Scientist: The site on this target, a thioesterase domain-containing protein from Variovorax, is mostly β-strand, with hydrophobic side chains lying among charged and polar ones. How does a helical minibinder cover the greasy part while satisfying its polar neighbours?

Here is the target: MVMTSDPLMQRFPSSATARLFGQRIIEFDTAKGWVRMSFVATDAFLNPAGSVQGGILGAMLDDTMGPALWLMNGAGSFSATIDLNVSLLAAASPGVLYGEGRVVQLGKTISFLEAHLSDAQGRMLARSTASARMIQPR

And the starting binder: SLSPEEAEEERIQQLEVMLRNARQLLAVLEQLAKDPEEAEEAEEDAEDVRDFIEYLEEEIARRRRARAQ

Backbone model:
């Protein structure tokens, strides 16, 4: 189910990295713990070869998976990434990049996630898995 | 582009990577659980990781059986 105009989207947390990357949520499904979003890779993120630095793609992947978990976990608690495993599959040029992420398994305290990034032509640039500890609200 | 057979093998390999990572996390959590100050939280975390390991083992086995047919 897509809830782009839902009041829940008004409560979606925006982080400094999300603003740095120009993060925009395109589509989501709370029941599936799934999101699709976009980022803008600028020339500031390039490695010496002129491609987006792999670590930046990793941070964008992390910023894709966190919202998926937040949505599925009742939109009331944060999570802390425990591990982030990234495979860099193709060189990324500056431009709009698309993240798609989902919760693989929601746990009581630890949840497991996956995501990928693609370019505007649909080419897969990077893939990731992660585990995250859910921080209980006070 | 990947054939259906190649795509399925790639998915199994991704699941196996997740399984290896989950087993490493479990080992860390089991060591933390030996410290009395950490034990309650570490054991709660480990329970979720063990459940995920079981899920991954079952899913990998299911997919491998399906490919053998």
């Amino acid at each position: 189910m897509v809830m782009t105009s839902d009041p829940l989207m008004q409560r979606f947390p925006s982080s400094a990295t999300a603003r740095l990357f120009g993060q925009r949520i395109i589509e989501f499904d709370t029941a599936k713990g799934w999101v699709r979003m976009s980022f803008v890779a600028t020339d500031a993120f390039l490695n010496p070869a002129g491609s987006v630095q792999g670590g930046i793609l990793g941070a964008m992947l992390d910023d894709t998976m966190g919202p998926a978990l937040w949505l599925m976990n009742g939109a009331g608690s944060f999570s802390a990434t425990i591990d982030l495993n990234v495979s860099l599959l193709a060189a990324a040029s500056p431009g709009v990049l698309y993240g798609e992420g989902r919760v693989v398994q929601l746990g009581k305290t630890i949840s497991f996630l996956e995501a990928h990034l693609s370019d505007a032509q649909g080419r897969m640039l990077a893939r990731s898995t992660a585990s995250a500890r859910m921080i209980q609200p006070r | 582009s990947l054939s259906p057979e190649e795509a399925e093998e790639e998915r199994i390999q991704q699941l196996e990577v997740m399984l290896r990572n989950a087993r490493q996390l479990l080992a860390v959590l089991e060591q933390l659980a030996k410290d009395p100050e950490e034990a309650e939280e570490a054991e709660e975390d480990a329970e979720d990781v063990r459940d995920f390991i079981e899920y991954l083992e079952e899913e990998i086995a299911r997919r491998r059986r399906a490919r053998a047919q």

Colleague: Every structure and binding outcome we discuss is predicted by computation, not measured. The binder has 69 residues, so any higher number belongs to the target.

On binder helix 1, Glu10 and Arg11 form salt bridges with target Arg127 and Glu114, while Gln14 rests against Arg127 and Met18 against Thr129. On helix 2, Glu41 and Asp45 pair with Arg133, and Asp48 hydrogen-bonds to the backbone of Lys108, Thr109 and Ile110. Val49 touches Phe112, and Phe52 lies across Val104, Gln105 and Phe112.

Scientist: Call the best design so far the template. What happens in the first trial, p.Glu10Trp/p.Asp51Asn/p.Phe52Ile?

Colleague: It is predicted to weaken binding greatly. Trp10 trades the salt bridge for packing on target Leu89 and Arg127 and a backbone hydrogen bond. Asn51 has no steady partner, and Ile52 no longer reaches Val104. A branched side chain may cover this patch less well than a flat ring, but the three changes cannot be separated.

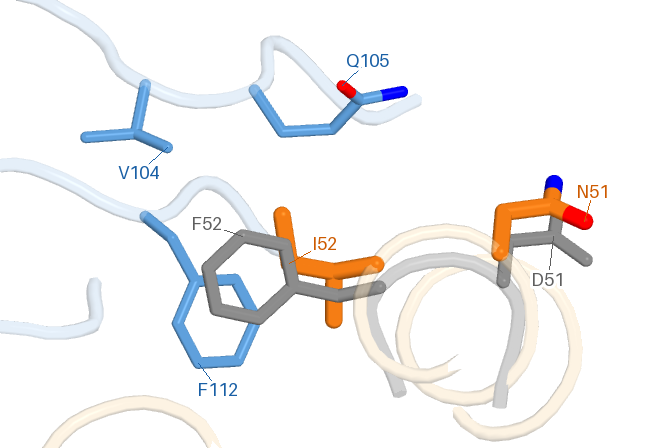
Binder changes p.Phe52Ile and p.Asp51Asn, with old side chains gray, new ones orange, and target Val104, Gln105 and Phe112 blue. Only one of the repeated predictions is pictured each time, with dashes for its possible hydrogen bonds; the text counts only contacts that most of the models share.

Scientist: What about p.Leu25Ser?

Colleague: It underperforms in silico. Leu25, on helix 1, only grazes target Ile82 and Ser131. With serine the pose shifts: Ser25 meets Ile110 and Phe112, while binder Glu41 loses its salt bridge to Arg133. Leucine's bulk may help seat the helices despite its slight direct contact.

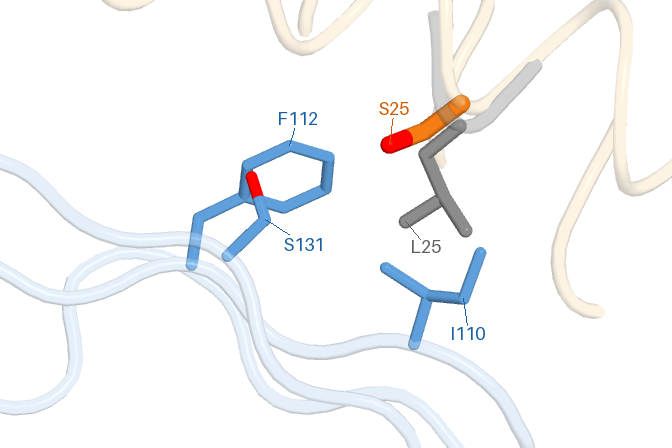
The p.Leu25Ser change near target Ile110, Phe112 and Ser131, with the old binder overlaid on the new pose.

Scientist: And p.Arg11Lys/p.Leu25His/p.Asp51Gln?

Colleague: Predicted binding is much weaker. Lys11 keeps the bridge to target Glu114 without crowding the like charge of Arg102, His25 settles against Ile82, and Gln51 barely reaches Gln105. Elsewhere, binder Gln14 moves from Arg127 to Thr129, and Val49 leaves Phe112. These contacts do not readily explain so large a drop.

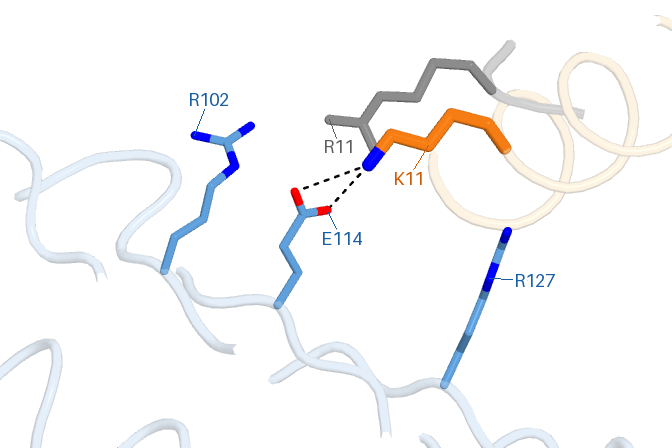
The p.Arg11Lys change beside target Arg102, Glu114 and Arg127.

Scientist: How does p.Asp51His/p.Phe52Met fare?

Colleague: It underperforms the template in silico. His51 stays marginal, and Met52 touches the same target residues as phenylalanine: Val104, Gln105 and Phe112. A flexible chain may be a poorer fit than a rigid ring even with the same neighbours, though His51 could also contribute.

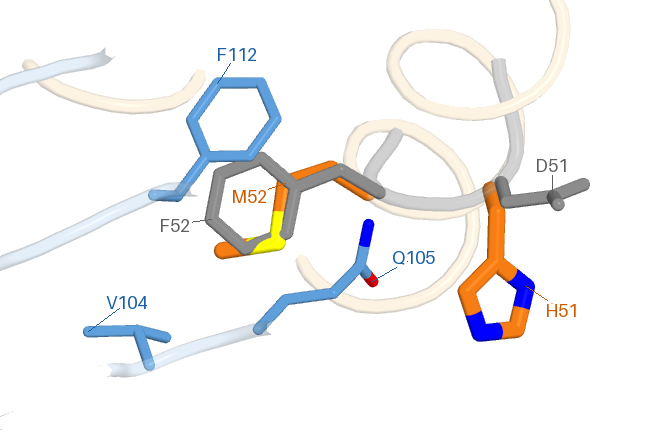
Changes p.Phe52Met and p.Asp51His with target Val104, Gln105 and Phe112.

Scientist: What comes of p.Glu10Phe/p.Glu44Lys/p.Asp51Arg?

Colleague: The set is predicted to weaken binding. Phe10 packs against target Leu89 and Arg127 in place of the salt bridge, Lys44 skims Thr109, and Arg51 gains contact with Gln105 and a hydrogen bond to the Leu106 backbone. The binder also becomes considerably more positive, which may not suit a site bearing several basic residues.

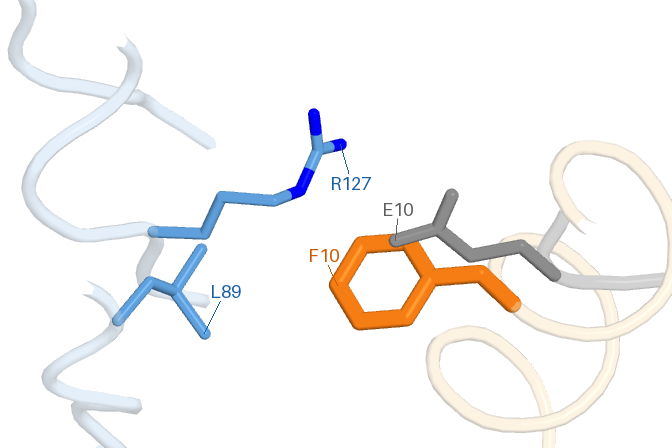
The p.Glu10Phe change beside target Leu89 and Arg127.

Scientist: And p.Tyr55Phe, on helix 2?

Colleague: Predicted binding is about the same, so the template stays. Either ring only brushes target Val104 and Gln105, which suggests that the tyrosine hydroxyl contributes little.

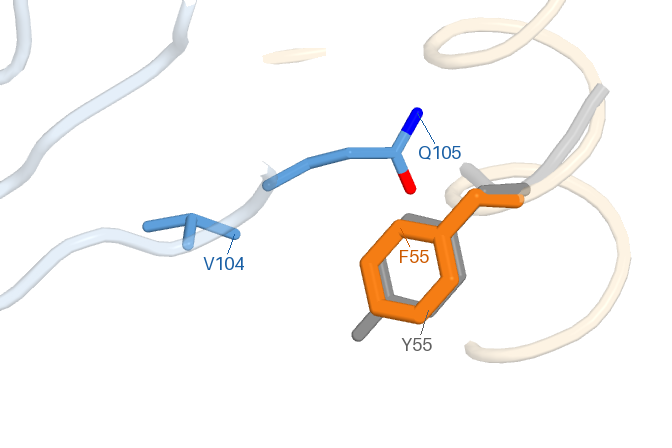
The p.Tyr55Phe change near target Val104 and Gln105.

Scientist: What does p.Asp51Ser do?

Colleague: It performs on a par with the template in silico and is not kept. Ser51 hydrogen-bonds to target Gln105, which aspartate hardly touches. At the edge of an interface, such a bond may merely replace one with water.

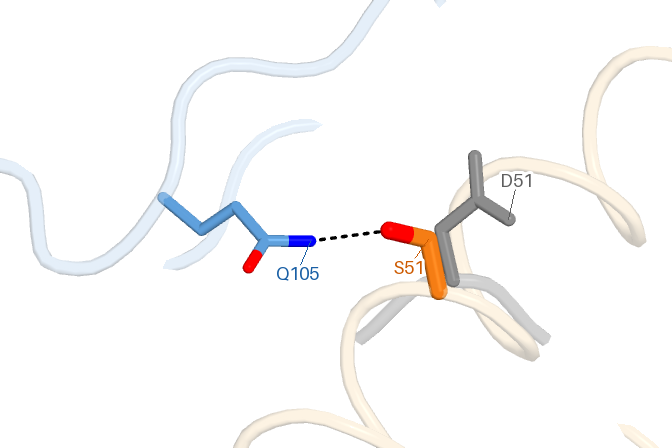
The p.Asp51Ser change beside target Gln105.

Scientist: How about p.Glu41Gln/p.Phe52Asn?

Colleague: That pair underperforms badly in silico. Neutral Gln41 loses the salt bridge to target Arg133, and Asn52 keeps Gln105 and Phe112 but loses Val104. A small polar amide is plausibly a poor cover for hydrophobic surface, although this trial cannot apportion the loss.

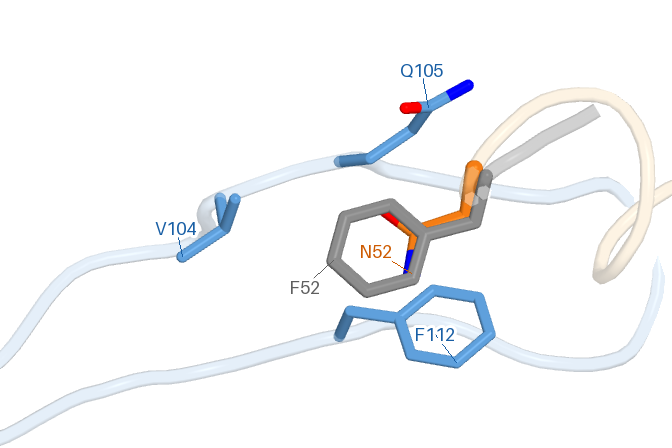
The p.Phe52Asn change with target Val104, Gln105 and Phe112.

Scientist: And p.Leu25Met/p.Glu44Leu/p.Asp45Glu?

Colleague: It is predicted to weaken binding sharply. Met25 and Leu44 make only glancing contact. Glu45 retains target Ile110 and the Arg133 salt bridge, but loses aspartate's hydrogen bond to Thr109, and binder Glu41 and Val49 lose packing too. The extra methylene may misplace the carboxylate, though the other changes could matter as well.

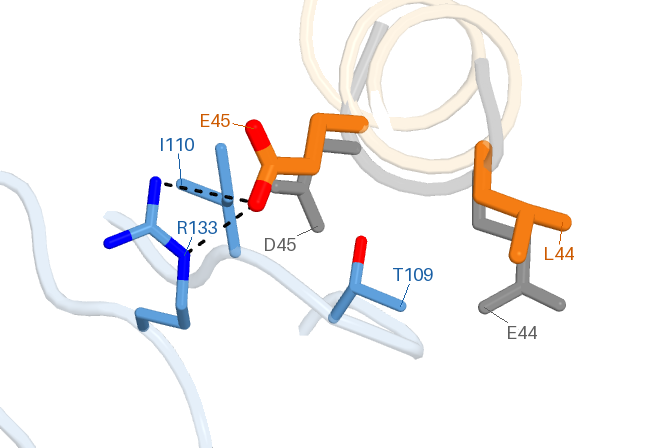
Changes p.Asp45Glu and p.Glu44Leu near target Thr109, Ile110 and Arg133.

Scientist: What happens with p.Asp45Asn/p.Asp51Gln?

Colleague: Modelled binding is far weaker. Asn45 preserves the contacts with target Thr109 and Ile110 but cannot form the Arg133 salt bridge, while Gln51 remains peripheral. With the previous trial, this suggests that position 45 needs both aspartate's length and its charge, although neither is tested alone.

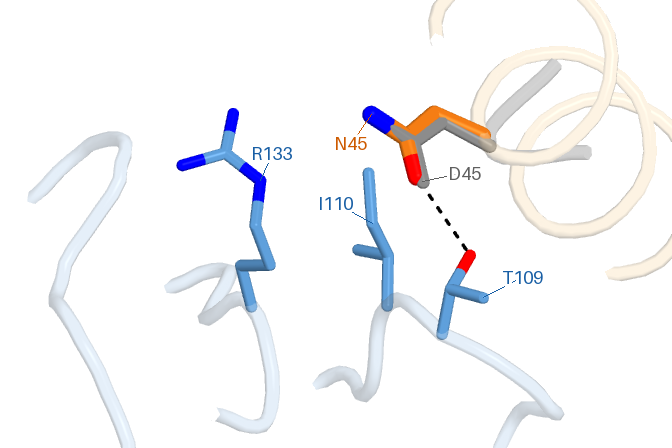
The p.Asp45Asn change with target Thr109, Ile110 and Arg133.

Scientist: What about p.Gln14Trp?

Colleague: It is predicted to strengthen binding, and becomes the template. Gln14 leans only on target Arg127, whereas Trp14 spreads along Arg127, Ser128 and Thr129 and hydrogen-bonds to Glu114. Binder Asp48 also picks up Phe112. Indole offers a broad face and an NH donor, which probably suits a strand with a carboxylate beside it.

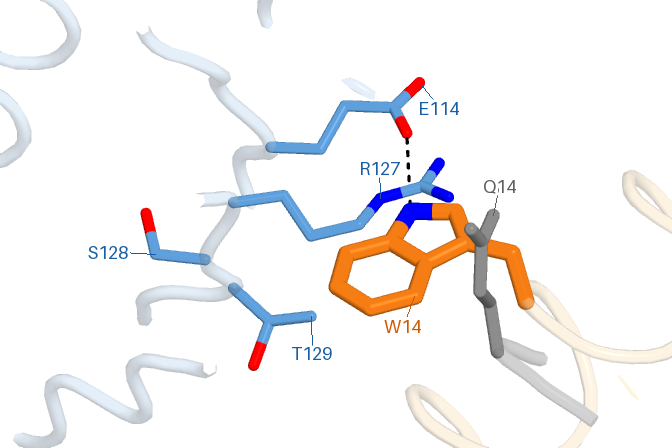
The p.Gln14Trp change with target Glu114, Arg127, Ser128 and Thr129.

Scientist: From that template, how does p.Trp14Lys do?

Colleague: It underperforms by a wide margin in silico. Lys14 touches only target Arg127, giving up Ser128, Thr129 and the Glu114 hydrogen bond. No salt bridge to Glu114 appears in return, so a long positive chain seems no substitute for the ring.

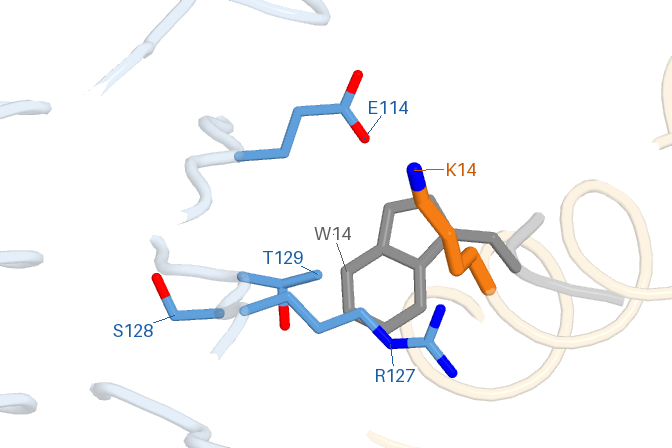
The p.Trp14Lys change with target Glu114, Arg127, Ser128 and Thr129.

Scientist: And p.Asp45Asn/p.Asp48Ser?

Colleague: The pair is predicted to weaken binding. Asn45 again lacks the bridge to target Arg133. Ser48 still hydrogen-bonds to Thr109, but loses the backbone bonds to Lys108 and Ile110 and the packing on Gly107, Lys108 and Phe112. A carboxylate can gather several backbone NH groups in a loop, which a hydroxyl probably cannot match. Either loss could be responsible.

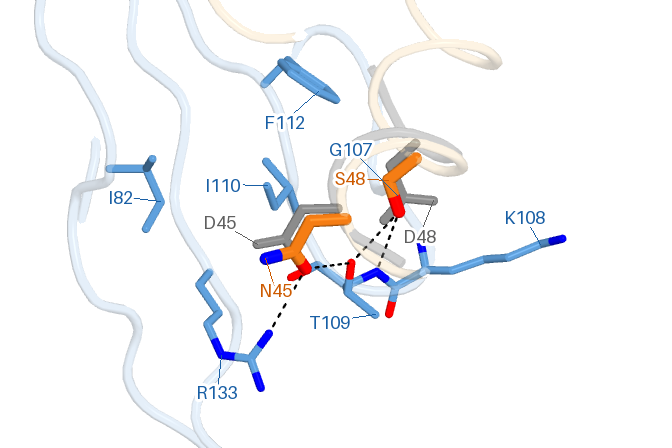
Changes p.Asp48Ser and p.Asp45Asn with target residues including Gly107, Lys108, Thr109, Ile110 and Arg133.

Scientist: What does p.Glu10His do?

Colleague: It leaves predicted binding essentially unchanged and is not carried forward. His10 loses the salt bridge to target Arg127 and finds no stable replacement, so that bridge appears dispensable in this template.

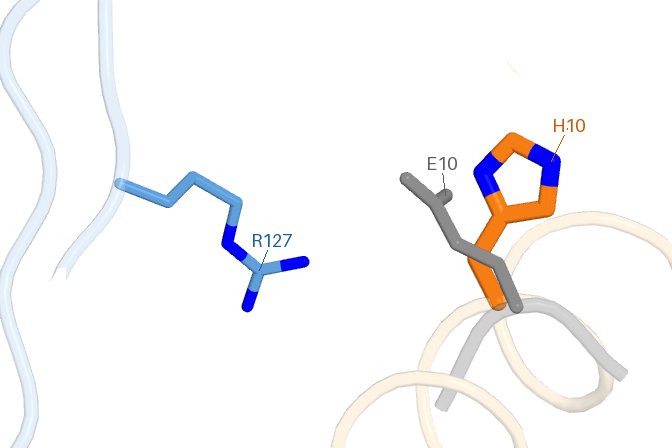
The p.Glu10His change near target Arg127.

Scientist: How does p.Arg11Lys/p.Asn21Ser/p.Phe52Trp fare?

Colleague: It heavily underperforms in silico. Lys11 loses the bridge to target Glu114. Asn21, which in this template touches Asn85 and hydrogen-bonds to Thr129, gives way to a serine bonded only to Asn85. Trp52 keeps phenylalanine's partners. The lost polar contacts or the larger ring could each be costly.

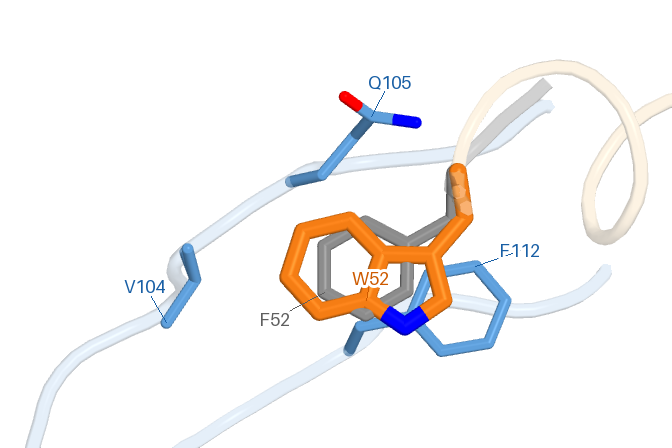
The p.Phe52Trp change with target Val104, Gln105 and Phe112.

Scientist: What about p.Met18Phe/p.Asn21His/p.Glu44Ala?

Colleague: It outperforms the template in silico, and all three changes join Trp14. Where Met18 meets only target Thr129, Phe18 also reaches Val104, Phe112 and Leu113. His21 preserves the contacts with Asn85 and Thr129, and Ala44 stays at the fringe near Thr109. Fuller hydrophobic coverage is a plausible explanation, but no change is isolated.

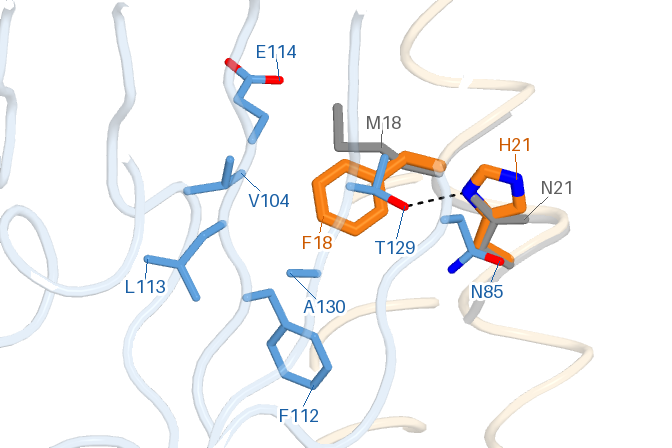
Changes p.Met18Phe and p.Asn21His with target residues including Asn85, Val104, Phe112, Leu113 and Thr129.

Scientist: And p.Glu41Gln by itself?

Colleague: It comes out level in silico, so Glu41 stays. Gln41 still lies against target Arg133, without the salt bridge. That points toward Asn52 as the main problem in the earlier pairing, though the template has since changed.

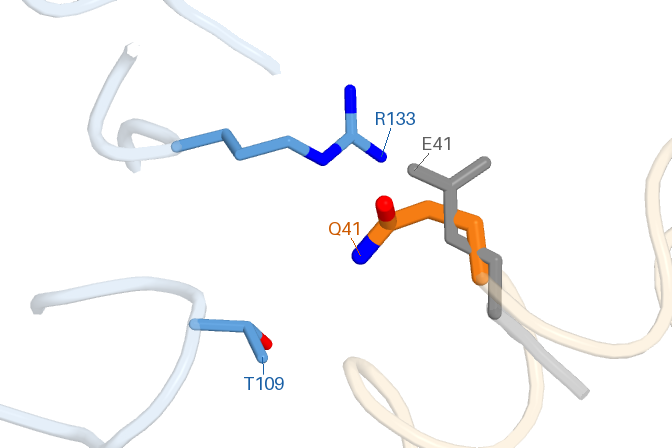
The p.Glu41Gln change near target Thr109 and Arg133.

Scientist: What comes of p.Glu10Asp/p.Val49Ala?

Colleague: It is predicted to strengthen binding, and both changes are kept. Asp10 maintains the bridge to target Arg127, while Ala49 largely withdraws from Phe112. Binder Leu25 now packs there, Asp48 exchanges packing on Phe112 for Ile110, and Phe52 gains a backbone hydrogen bond with Gln105. Arg11 also no longer sits close to Arg127. Smaller side chains may let the helices settle better, but neither earns the credit alone.

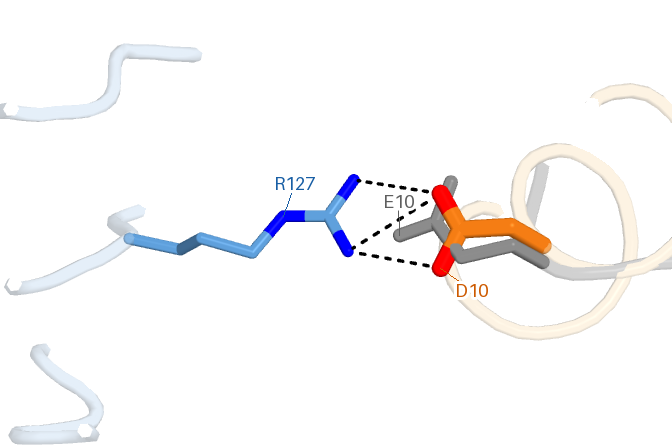
The p.Glu10Asp change beside target Arg127.

Scientist: Which design is best overall?

Colleague: That one, carrying p.Glu10Asp/p.Gln14Trp/p.Met18Phe/p.Asn21His/p.Glu44Ala/p.Val49Ala. It far outperforms the starting binder in silico, and its interface is predicted with confidence.

Its sequence is: SLSPEEAEEDRIQWLEVFLRHARQLLAVLEQLAKDPEEAEEAEADAEDARDFIEYLEEEIARRRRARAQ

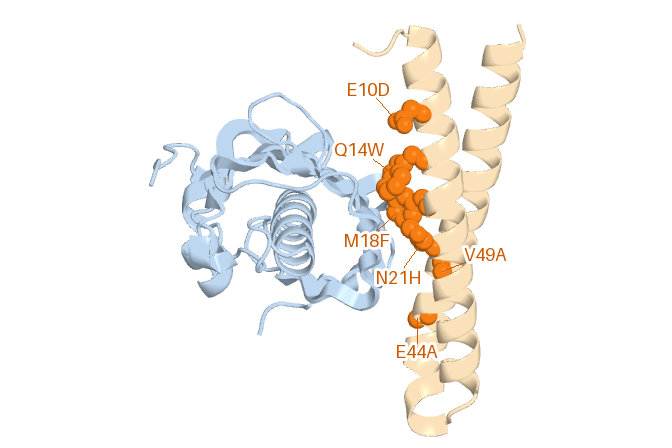
The final complex, with the target pale blue, the binder pale orange, and side chains that differ from the start as orange spheres.

Scientist: So what does this target want from a binder?

Colleague: The predictions favor aromatic coverage of the strands. The clearest case is binder Trp14, lying along target Arg127 to Thr129 and bonding to Glu114. Phe18 and Phe52 share the patch at Val104 and Phe112, though their support comes from combined changes.

They also favor short acids on helix 2, with Asp45 between target Thr109 and Arg133 and Asp48 against the loop backbone. On helix 1, the best design pairs Arg11 with Glu114, bonds His21 to Thr129 and rests Leu25 on Phe112. Binder positions 10, 41, 51 and 55 each tolerate the single change tried, and alanine is accommodated at 44 and 49.

Avoid lysine at 14 and serine at 25. Be wary of adding much positive charge, or of replacing Asp45, Asp48 or Phe52, since every trial that does so is predicted to weaken binding.